# Mutating an antibody Fv against the regulatory protein ArsR

The target, ArsR: MEQVNAILALAALAQSTRLETFRLLVRHEPDGLPAGDIARALAVPHNTMSTHLNILARAGLVSSERRSRLIVYRADVSRLRDLTLFLVQDCCGGNADLCAPLVEALNPCRSSEKVAP

The starting Fv (heavy chain H: and light chain L:, each numbered sequentially): VH: EVQLVQSGAEVKKPGASVKVSCKASGYTFNAHIMHWVRQAPGQGLEWIGGIRPEYGNAKYRRKFQGRVTMTADTSTSTVYMELSSLRSEDTAVYYCTRTASGFFGGFLDYWGQGTLVTVSS VL: DVQVTQSPSSLSASVGDRVTITCRSSQSISYYYGLVDLSWYLHKPGKAPQLLIYGVSRRASGVPDRFSGSGSGTDFTLTISSLQPEDFATYYCLQDYLGTLTFGQGTKVEIK

Backbone model:
């Protein structure tokens, strides 16, 4: 992942509604959600939700598919993986003891609650 | 620390309107949805609707659609619920309550003290 | 619309009894992949409701471990392993379905 794309992804997530939208869509992999369901769940006006989804889509964090009369959005888990690897890639080539707790905390069977001291 | 303080009891005639306030403190007001729940005498808890203060966007239970309006004043950290065309079956204790996890998850961790609204013929 | 049916409507029990309350939803909680949640509340006359359980099985802060929740799909239970004097109250389940909240009709737990 190039640095410019990492900055774009981080900027897209640096807003409460967009962060919550992305987390919600991650929970709904692989099926995704229609934009209307996201807006209802988050109590966000439809036009405001569409604007946020467009910002997330431009950053490559979500994708959309038209199904009949609905546009269904999905989190792009590969973009999330690439961003995470970009942020931590120097740990893999450096001191494994410093990064081992972080790598363990990113286990898919665990939520990102906290990092042990 | 988190407190939801509601306005006092109200007595109304059928056909009138009532506006109940809920003042929030001890947390970031815009970061949580505020819900309204009522209990009529001898009845269970009934969800009325909720509002996201950041956008002023509200969602109402279908049975209340057209009779209820929820608003938020972010400058005073206060949510209002107005119920119009009151009937005797609207006699209830009305609670405000917030979501615990911001904007999804739907569980209600802090509750106001309740406001009794009596609609007498 | 989502319907949430709670049973029993009331029960009589003694201190120390194990109590089980069930909640059934017309909509499967798992089909919306985490947008739907099931929570449990305690309500005493003259007091505001109190959160006991959220996320089907997670105890709220300060809630004693005698309270437990379980279930999946459409069927959920609240269990009180050893009823205490302060536990005589009315209990409600709550389903959140895409931001629409639906309470069960309640279960009154009374002293026998």
């Amino acid at each position: 992942m190039e640095q410019v794309n990492a900055i774009l992804a981080l900027a897209a997530l640096a807003q409460s509604t967009r962060l919550e939208t992305f987390r919600l869509l991650v929970r709904h992999e692989p099926d995704g959600l229609p934009a209307g369901d996201i807006a209802r769940a988050l109590a966000v006006p439809h036009n405001t939700m569409s604007t946020h989804l467009n910002i997330l889509a431009r950053a490559g964090l979500v994708s959309s598919e038209r199904r009949s009369r609905l546009i269904v959005y999905r989190a792009d888990v590969s973009r999330l993986r690439d961003l995470t690897l970009f942020l931590v890639q120097d740990c893999c080539g450096g001191n494994a003891d410093l990064c081992a707790p972080l790598v363990e905390a990113l286990n898919p069977c665990r939520s990102s609650e906290k990092v042990a001291p | 620390e988190v407190q939801l303080v509601q306005s006092g009891a109200e007595v109304k005639k059928p056909g009138a309107s009532v506006k109940v306030s809920c003042k929030a403190s001890g947390y970031t007001f815009n970061a949580h949805i505020m819900h309204w729940v009522r209990q009529a005498p001898g009845q269970g808890l009934e969800w009325i609707g909720g509002i996201r203060p950041e956008y002023g966007n509200a969602k109402y239970r279908r049975k209340f659609q057209g009779r209820v309006t929820m608003t938020a004043d972010t400058s005073t950290s206060t949510v209002y619920m107005e119920l119009s065309s009151l009937r005797s079956e609207d006699t209830a204790v009305y609670y405000c309550t917030r979501t615990a996890s911001g904007f999804f998850g739907g569980f209600l961790d802090y509750w106001g003290q309740g406001t009794l609204v009596t609609v007498s013929s | 619309d989502v319907q949430v049916t709670q049973s029993p409507s009331s029960l009589s029990a003694s201190v120390g009894d194990r109590v089980t309350i069930t909640c059934r939803s017309s909509q499967s909680i798992s089909y919306y992949y985490g947008l739907v949640d099931l929570s449990w509340y305690l309500h005493k006359p003259g007091k505001a409701p109190q959160l006991l359980i959220y996320g089907v099985s997670r105890r709220a802060s300060g809630v004693p471990d005698r309270f437990s929740g379980s279930g999946s799909g459409t069927d959920f239970t609240l269990t009180i392993s050893s009823l205490q004097p302060e536990d005589f109250a009315t209990y409600y389940c709550l389903q959140d379905y895409l931001g629409t909240l639906t309470f069960g009709q309640g279960t009154k737990v009374e002293i026998k």

Every structure here is computed, so read each effect on binding as a prediction rather than a measurement.

## Round 1: H:Y55L

Q: Is H:Y55L a gain-of-affinity mutation?

A: No, predicted affinity falls sharply. In CDR-H2, H:Tyr55 hydrogen-bonds to target Thr17 and His52 and rests against target Val44, Pro45 and Thr48. Leucine keeps some hydrophobic surface but has neither the ring nor the hydroxyl, which may be why no reliable binding pose emerges. The starting Fv remains the working design.

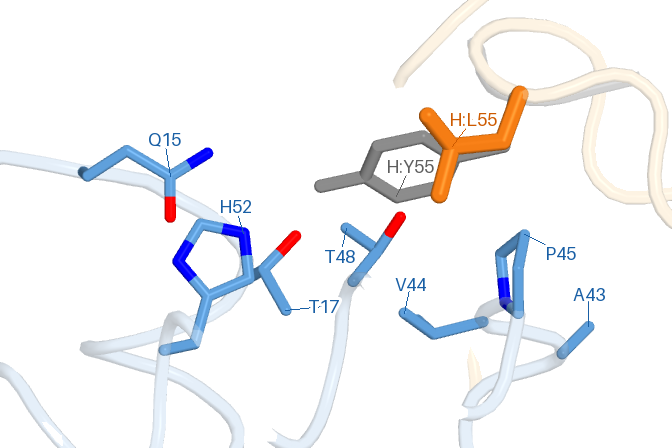
H:Y55L overlaid on the earlier pose, with the old side chain in gray, the new one in orange and target residues, including Thr17, Pro45 and His52, in blue. Dashes in these pictures mark polar contacts in a single prediction; some don't hold up in repeat predictions, and the text doesn't count them.

## Round 2: L:Y97D

Q: Can you tell me if L:Y97D compromises binding?

A: It doesn't; predicted binding strengthens. L:Tyr97 in CDR-L3 has no lasting contact with ArsR, whereas the aspartate hydrogen-bonds through its backbone to target Arg40. A smaller, negative residue may help the loop settle beside that positive side chain.

L:Leu98 also gains contact with target Arg40, and H:Phe104 with target Arg23. Target Arg27 trades a hydrogen bond to the L:Gly34 backbone for a salt bridge with L:Asp37. The mutation joins the working design.

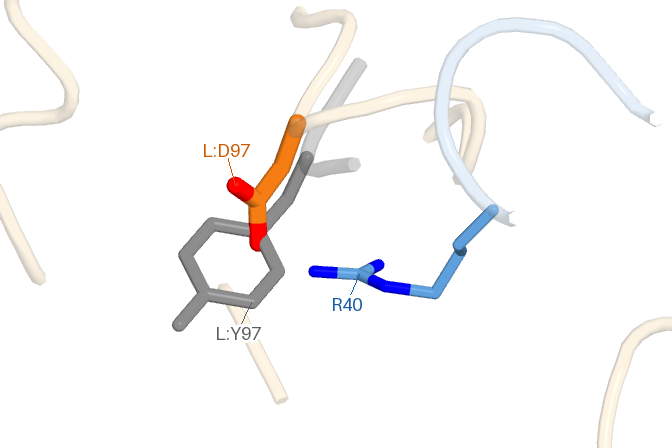
L:Y97D beside target Arg40.

## Round 3: L:G99Q

Q: With L:G99Q, is binding to the target tightened or loosened?

A: Greatly loosened, by the look of the prediction. L:Gly99 in CDR-L3 only grazes target Arg40 and Ala41, and the glutamine variant cannot be placed with confidence. There may be little room for a side chain here, or the loop may need glycine's backbone freedom. Glycine stays.

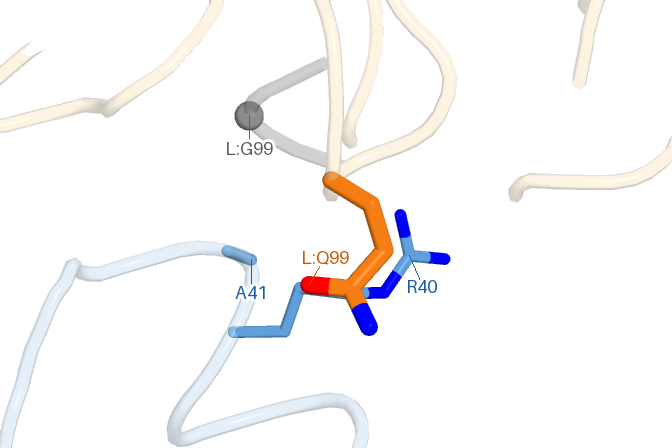
L:G99Q overlaid on the earlier pose, near target Arg40 and Ala41.

## Round 4: H:R52F

Q: Does H:R52F bring a gain in affinity?

A: No, computed affinity drops steeply. H:Arg52 in CDR-H2 forms a salt bridge with target Glu20, hydrogen-bonds to the backbone of target Leu42 and lies against target Ala43 and Val44. Phenylalanine yields no convincing complex, perhaps because its rigid ring fits poorly and offers that backbone no hydrogen bond. The mutation is dropped.

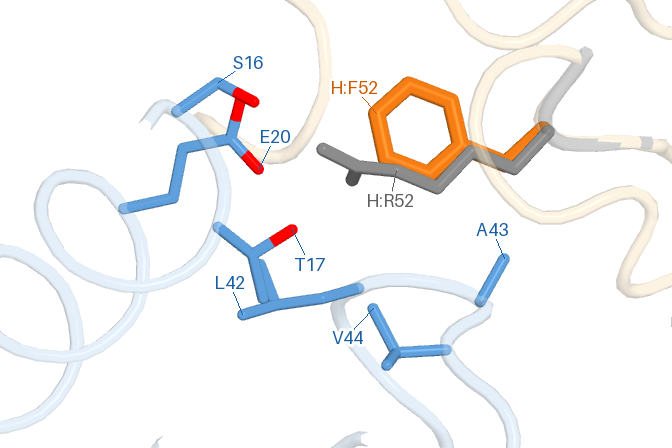
H:R52F overlaid on the earlier pose, near target Glu20, Leu42 and Ala43.

## Round 5: L:G99M

Q: Does L:G99M compromise binding?

A: Yes, severely, according to the prediction. Glycine's faint contact with target Arg40 and Ala41 gives way to an uncertain pose. Nonpolar methionine fares as poorly as polar glutamine, suggesting a problem of space or loop shape more than polarity. The working design keeps L:Gly99.

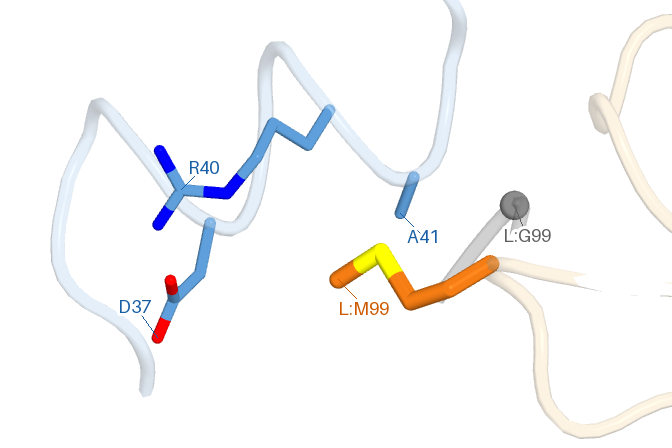
L:G99M with target Asp37, Arg40 and Ala41.

## Round 6: H:N57D

Q: Does H:N57D tighten or loosen binding?

A: It loosens modelled binding a great deal. H:Asn57 in CDR-H2 hydrogen-bonds to the backbone of target Ala43 and nestles against that residue and target Pro45. Aspartate has nearly the same shape, yet gives no dependable pose. It cannot donate a hydrogen bond as the amide can, and its charge is probably costly to bury. Asparagine stays.

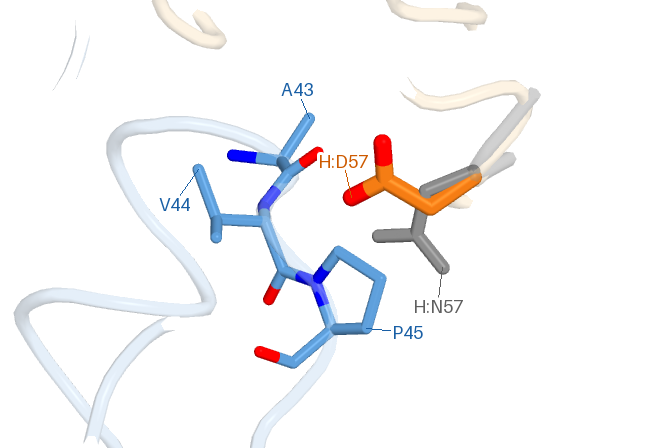
H:N57D overlaid on the earlier pose, beside target Ala43, Val44 and Pro45.

## Round 7: H:R52Y + H:F103I

Q: Is H:R52Y + H:F103I a gain-of-affinity pair?

A: No, predicted affinity is much lower. In the working design, H:Arg52 bonds to target Glu20 and Leu42, while H:Phe103 in CDR-H3 just brushes target Arg23. The double mutant has no trustworthy pose. Another ring at H:52 is a plausible cause, given round 4, but the two effects cannot be separated. Neither mutation is kept.

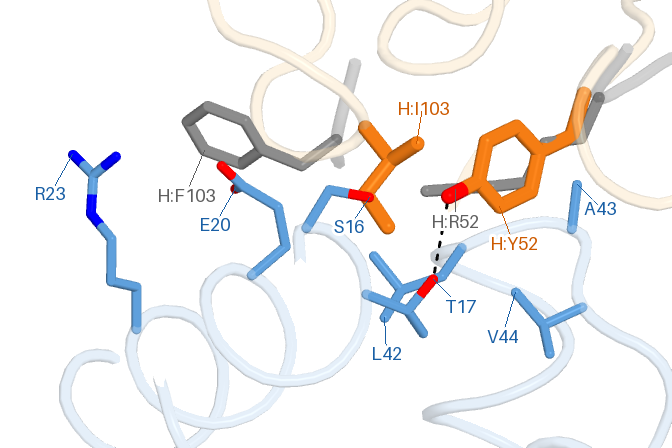
H:R52Y + H:F103I with target Glu20, Arg23 and Leu42.

## Round 8: L:D37G

Q: Can you tell me whether L:D37G compromises binding?

A: Yes, binding is expected to weaken. L:Asp37 in CDR-L1 makes the salt bridge to target Arg27, and glycine holds no consistent contact in its place. L:Leu35 now leans on that arginine, apparently too little to replace the charge pair. A hydrogen bond between H:Glu54 and target Gln15 also disappears. Aspartate stays.

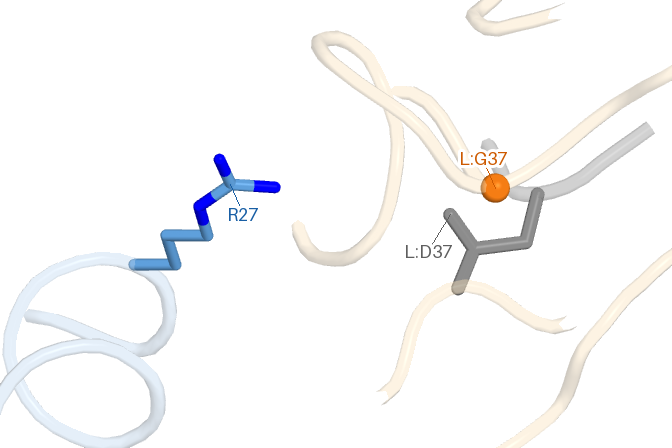
L:D37G beside target Arg27.

## Round 9: H:Y55N + L:Y31T

Q: With H:Y55N + L:Y31T, is binding tighter or looser?

A: Much looser, going by the prediction. The pair removes the H:Tyr55 side chain that bridges target Thr17 and His52, plus a CDR-L1 ring that lies against target Arg27. No clear binding pose remains. Asparagine is polar but probably too short to stand in for tyrosine, though either mutation could contribute. Both are set aside.

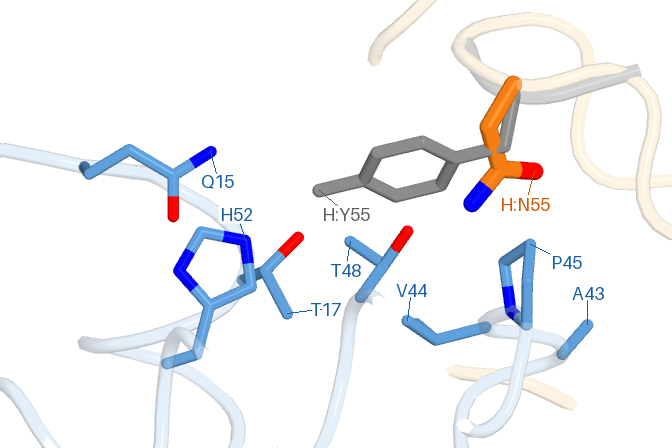
H:Y55N overlaid on the earlier pose, near target Thr17, Pro45 and His52.

## Round 10: H:K59W

Q: Is H:K59W a gain-of-affinity mutation?

A: No, it reduces computed affinity. H:Lys59 in CDR-H2 sits near the like charge of target Arg40, but also hydrogen-bonds to that residue's backbone. Tryptophan gives up both and rests on target Ala43, while H:Glu54 loses its bond to target Gln15. The lost hydrogen bonds seem to outweigh any relief from repulsion. Lysine stays.

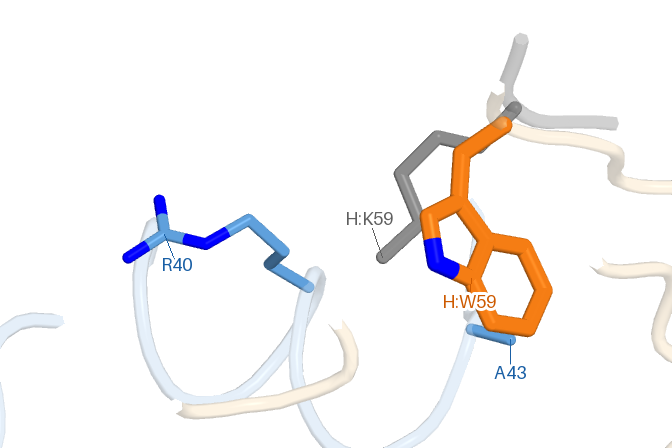
H:K59W with target Arg40 and Ala43.

## Round 11: H:F104R

Q: Is binding compromised by H:F104R?

A: No, predicted binding is about the same. H:Phe104 in CDR-H3 lies against target Arg23, Leu24, Arg27 and Leu42. Arginine loses that packing and brings a positive charge near target Arg23, so the contacts do not readily explain the tolerance. A new contact between H:Phe103 and target Leu24 may partly compensate. The working design is unchanged.

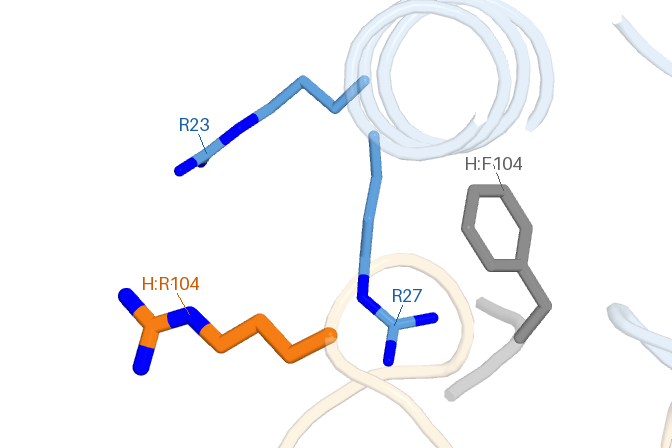
H:F104R near target Arg23 and Arg27, with the earlier binder overlaid on the new pose.

## Round 12: H:Y55S + H:F104L

Q: Does H:Y55S + H:F104L tighten or loosen the hold on ArsR?

A: It is predicted to loosen it drastically. Serine replaces the ring that reaches target Thr17 and His52, leucine replaces the one on target Leu24 and Leu42, and the pose becomes unreliable. Since H:104 tolerates arginine while H:Y55L alone is very costly, the lost tyrosine is the likelier cause, though this pair cannot prove it. Neither mutation is carried forward.

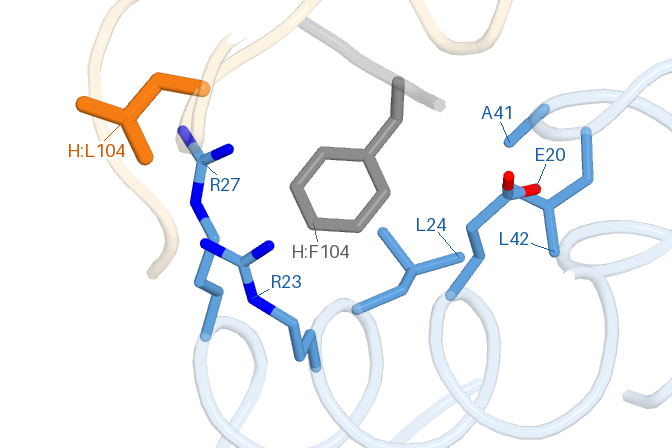
H:F104L overlaid on the earlier pose, near target Arg23, Leu24, Arg27 and Leu42.

## Round 13: H:N57G

Q: Does H:N57G raise affinity?

A: No, modelled affinity falls a long way. Glycine removes the side chain that bonds to the backbone of target Ala43 and touches target Pro45, and no credible complex results. Glycine adds no charge, so together with round 6 this suggests that the amide itself matters. H:Asn57 stays.

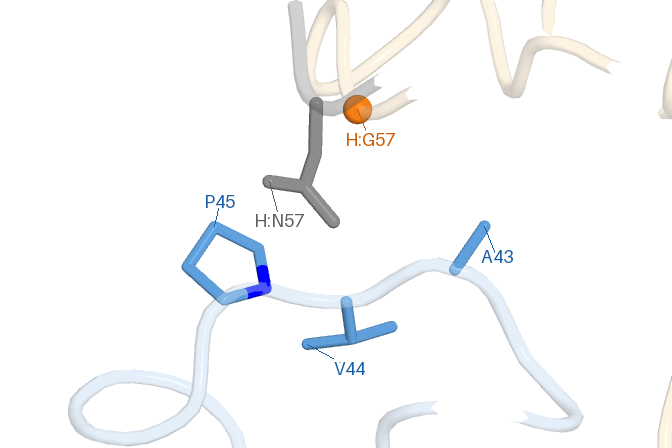
H:N57G beside target Ala43, Val44 and Pro45.

## Round 14: H:R52N

Q: Can you tell me if H:R52N compromises binding?

A: It doesn't; binding is predicted to improve. Asparagine gives up the salt bridge to target Glu20 and the contact with target Val44, but still bonds to the backbone of target Leu42 and touches target Ala43. H:Phe103 gains a backbone hydrogen bond to target Glu20 and contact with target Leu42, and L:Leu98 meets target Leu33.

The salt bridge therefore looks dispensable. A compact amide seems able to reach the target backbone where the aromatic rings fit badly. The mutation joins the working design.

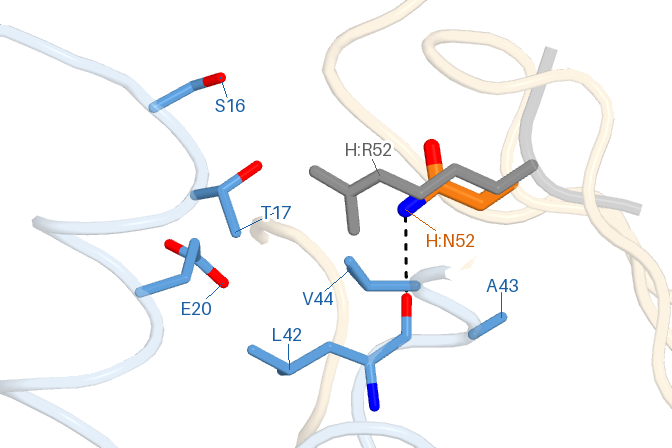
H:R52N with target Glu20, Leu42, Ala43 and Val44.

## Round 15: H:A31L + H:G106Y

Q: With H:A31L + H:G106Y, is binding tightened or loosened?

A: Tightened, by the look of the computed result. Neither original residue keeps contact with ArsR. Now H:Leu31 in CDR-H1 skims target Ser16, while H:Tyr106 in CDR-H3 lies against target Glu20 and hydrogen-bonds to it. The pose shifts: H:Ser101 also bonds to that glutamate, and H:Phe103 lets go of target Glu20 and Leu42.

Hydroxyl groups are good partners for a carboxylate, which may explain the gain, but neither mutation is tested alone. Both enter the working design.

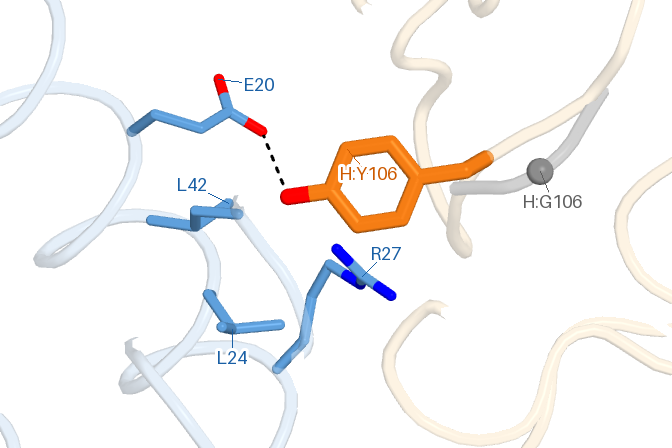
H:G106Y with target Glu20, Leu24, Arg27 and Leu42.

## Round 16: H:N57P

Q: Is H:N57P a gain-of-affinity mutation?

A: No, expected affinity is far lower. Proline still touches target Pro45 but loses asparagine's hydrogen bond and packing with target Ala43. H:Lys59 also loses contact with that alanine, while L:Leu98 gains packing against target Arg40. Proline has no hydrogen-bond donor and restricts the backbone, and either could explain the drop. Asparagine stays.

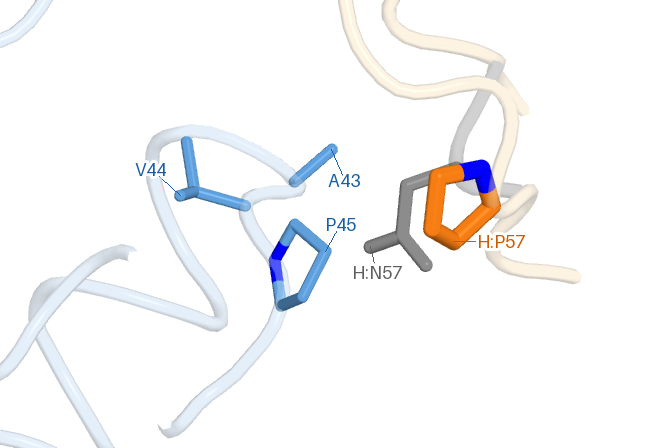
H:N57P beside target Ala43, Val44 and Pro45.

## The final design: L:Y97D + H:R52N + H:A31L + H:G106Y

The best design is the one from round 15, predicted to bind far better than the starting Fv, with a confidently modelled interface.

Its sequence: VH: EVQLVQSGAEVKKPGASVKVSCKASGYTFNLHIMHWVRQAPGQGLEWIGGINPEYGNAKYRRKFQGRVTMTADTSTSTVYMELSSLRSEDTAVYYCTRTASGFFGYFLDYWGQGTLVTVSS VL: DVQVTQSPSSLSASVGDRVTITCRSSQSISYYYGLVDLSWYLHKPGKAPQLLIYGVSRRASGVPDRFSGSGSGTDFTLTISSLQPEDFATYYCLQDDLGTLTFGQGTKVEIK

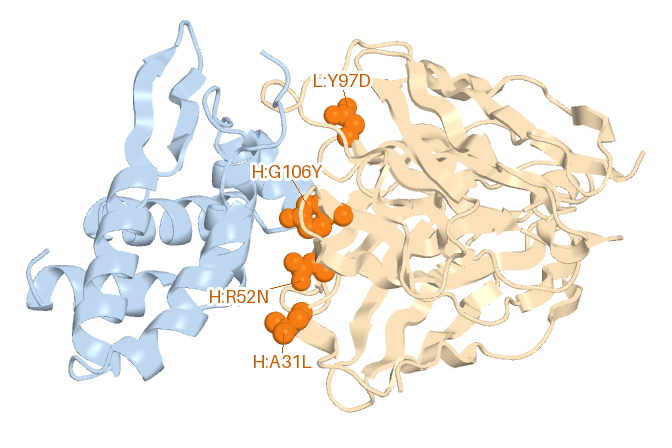
The whole final complex, with ArsR in pale blue, the Fv in pale orange and side chains that differ from the start as orange spheres.

## What ArsR wants from a binder

The predictions favor a CDR-H2 that hydrogen-bonds and packs along the target stretch from Leu42 to Pro45. That means asparagine at H:52 and H:57 to meet the target backbone, and tyrosine at H:55 to cover target Val44 and Pro45 while reaching target Thr17 and His52. At H:59, lysine, which bonds to the backbone of target Arg40, is preferred to tryptophan.

They also favor polar partners for the charges on the target's helices: L:Asp37 for Arg27, the L:Asp97 backbone and L:Thr100 for Arg40, and H:Ser101 and H:Tyr106 for Glu20, though that tyrosine is only tested alongside H:Leu31. L:Leu98 adds packing against target Leu33, Asp37 and Ala41, while H:104 appears more forgiving.

The changes to avoid, by these predictions, are aromatic rings at H:52, smaller residues at H:55, losing the amide at H:57 or the acid at L:37, and long side chains in place of L:Gly99.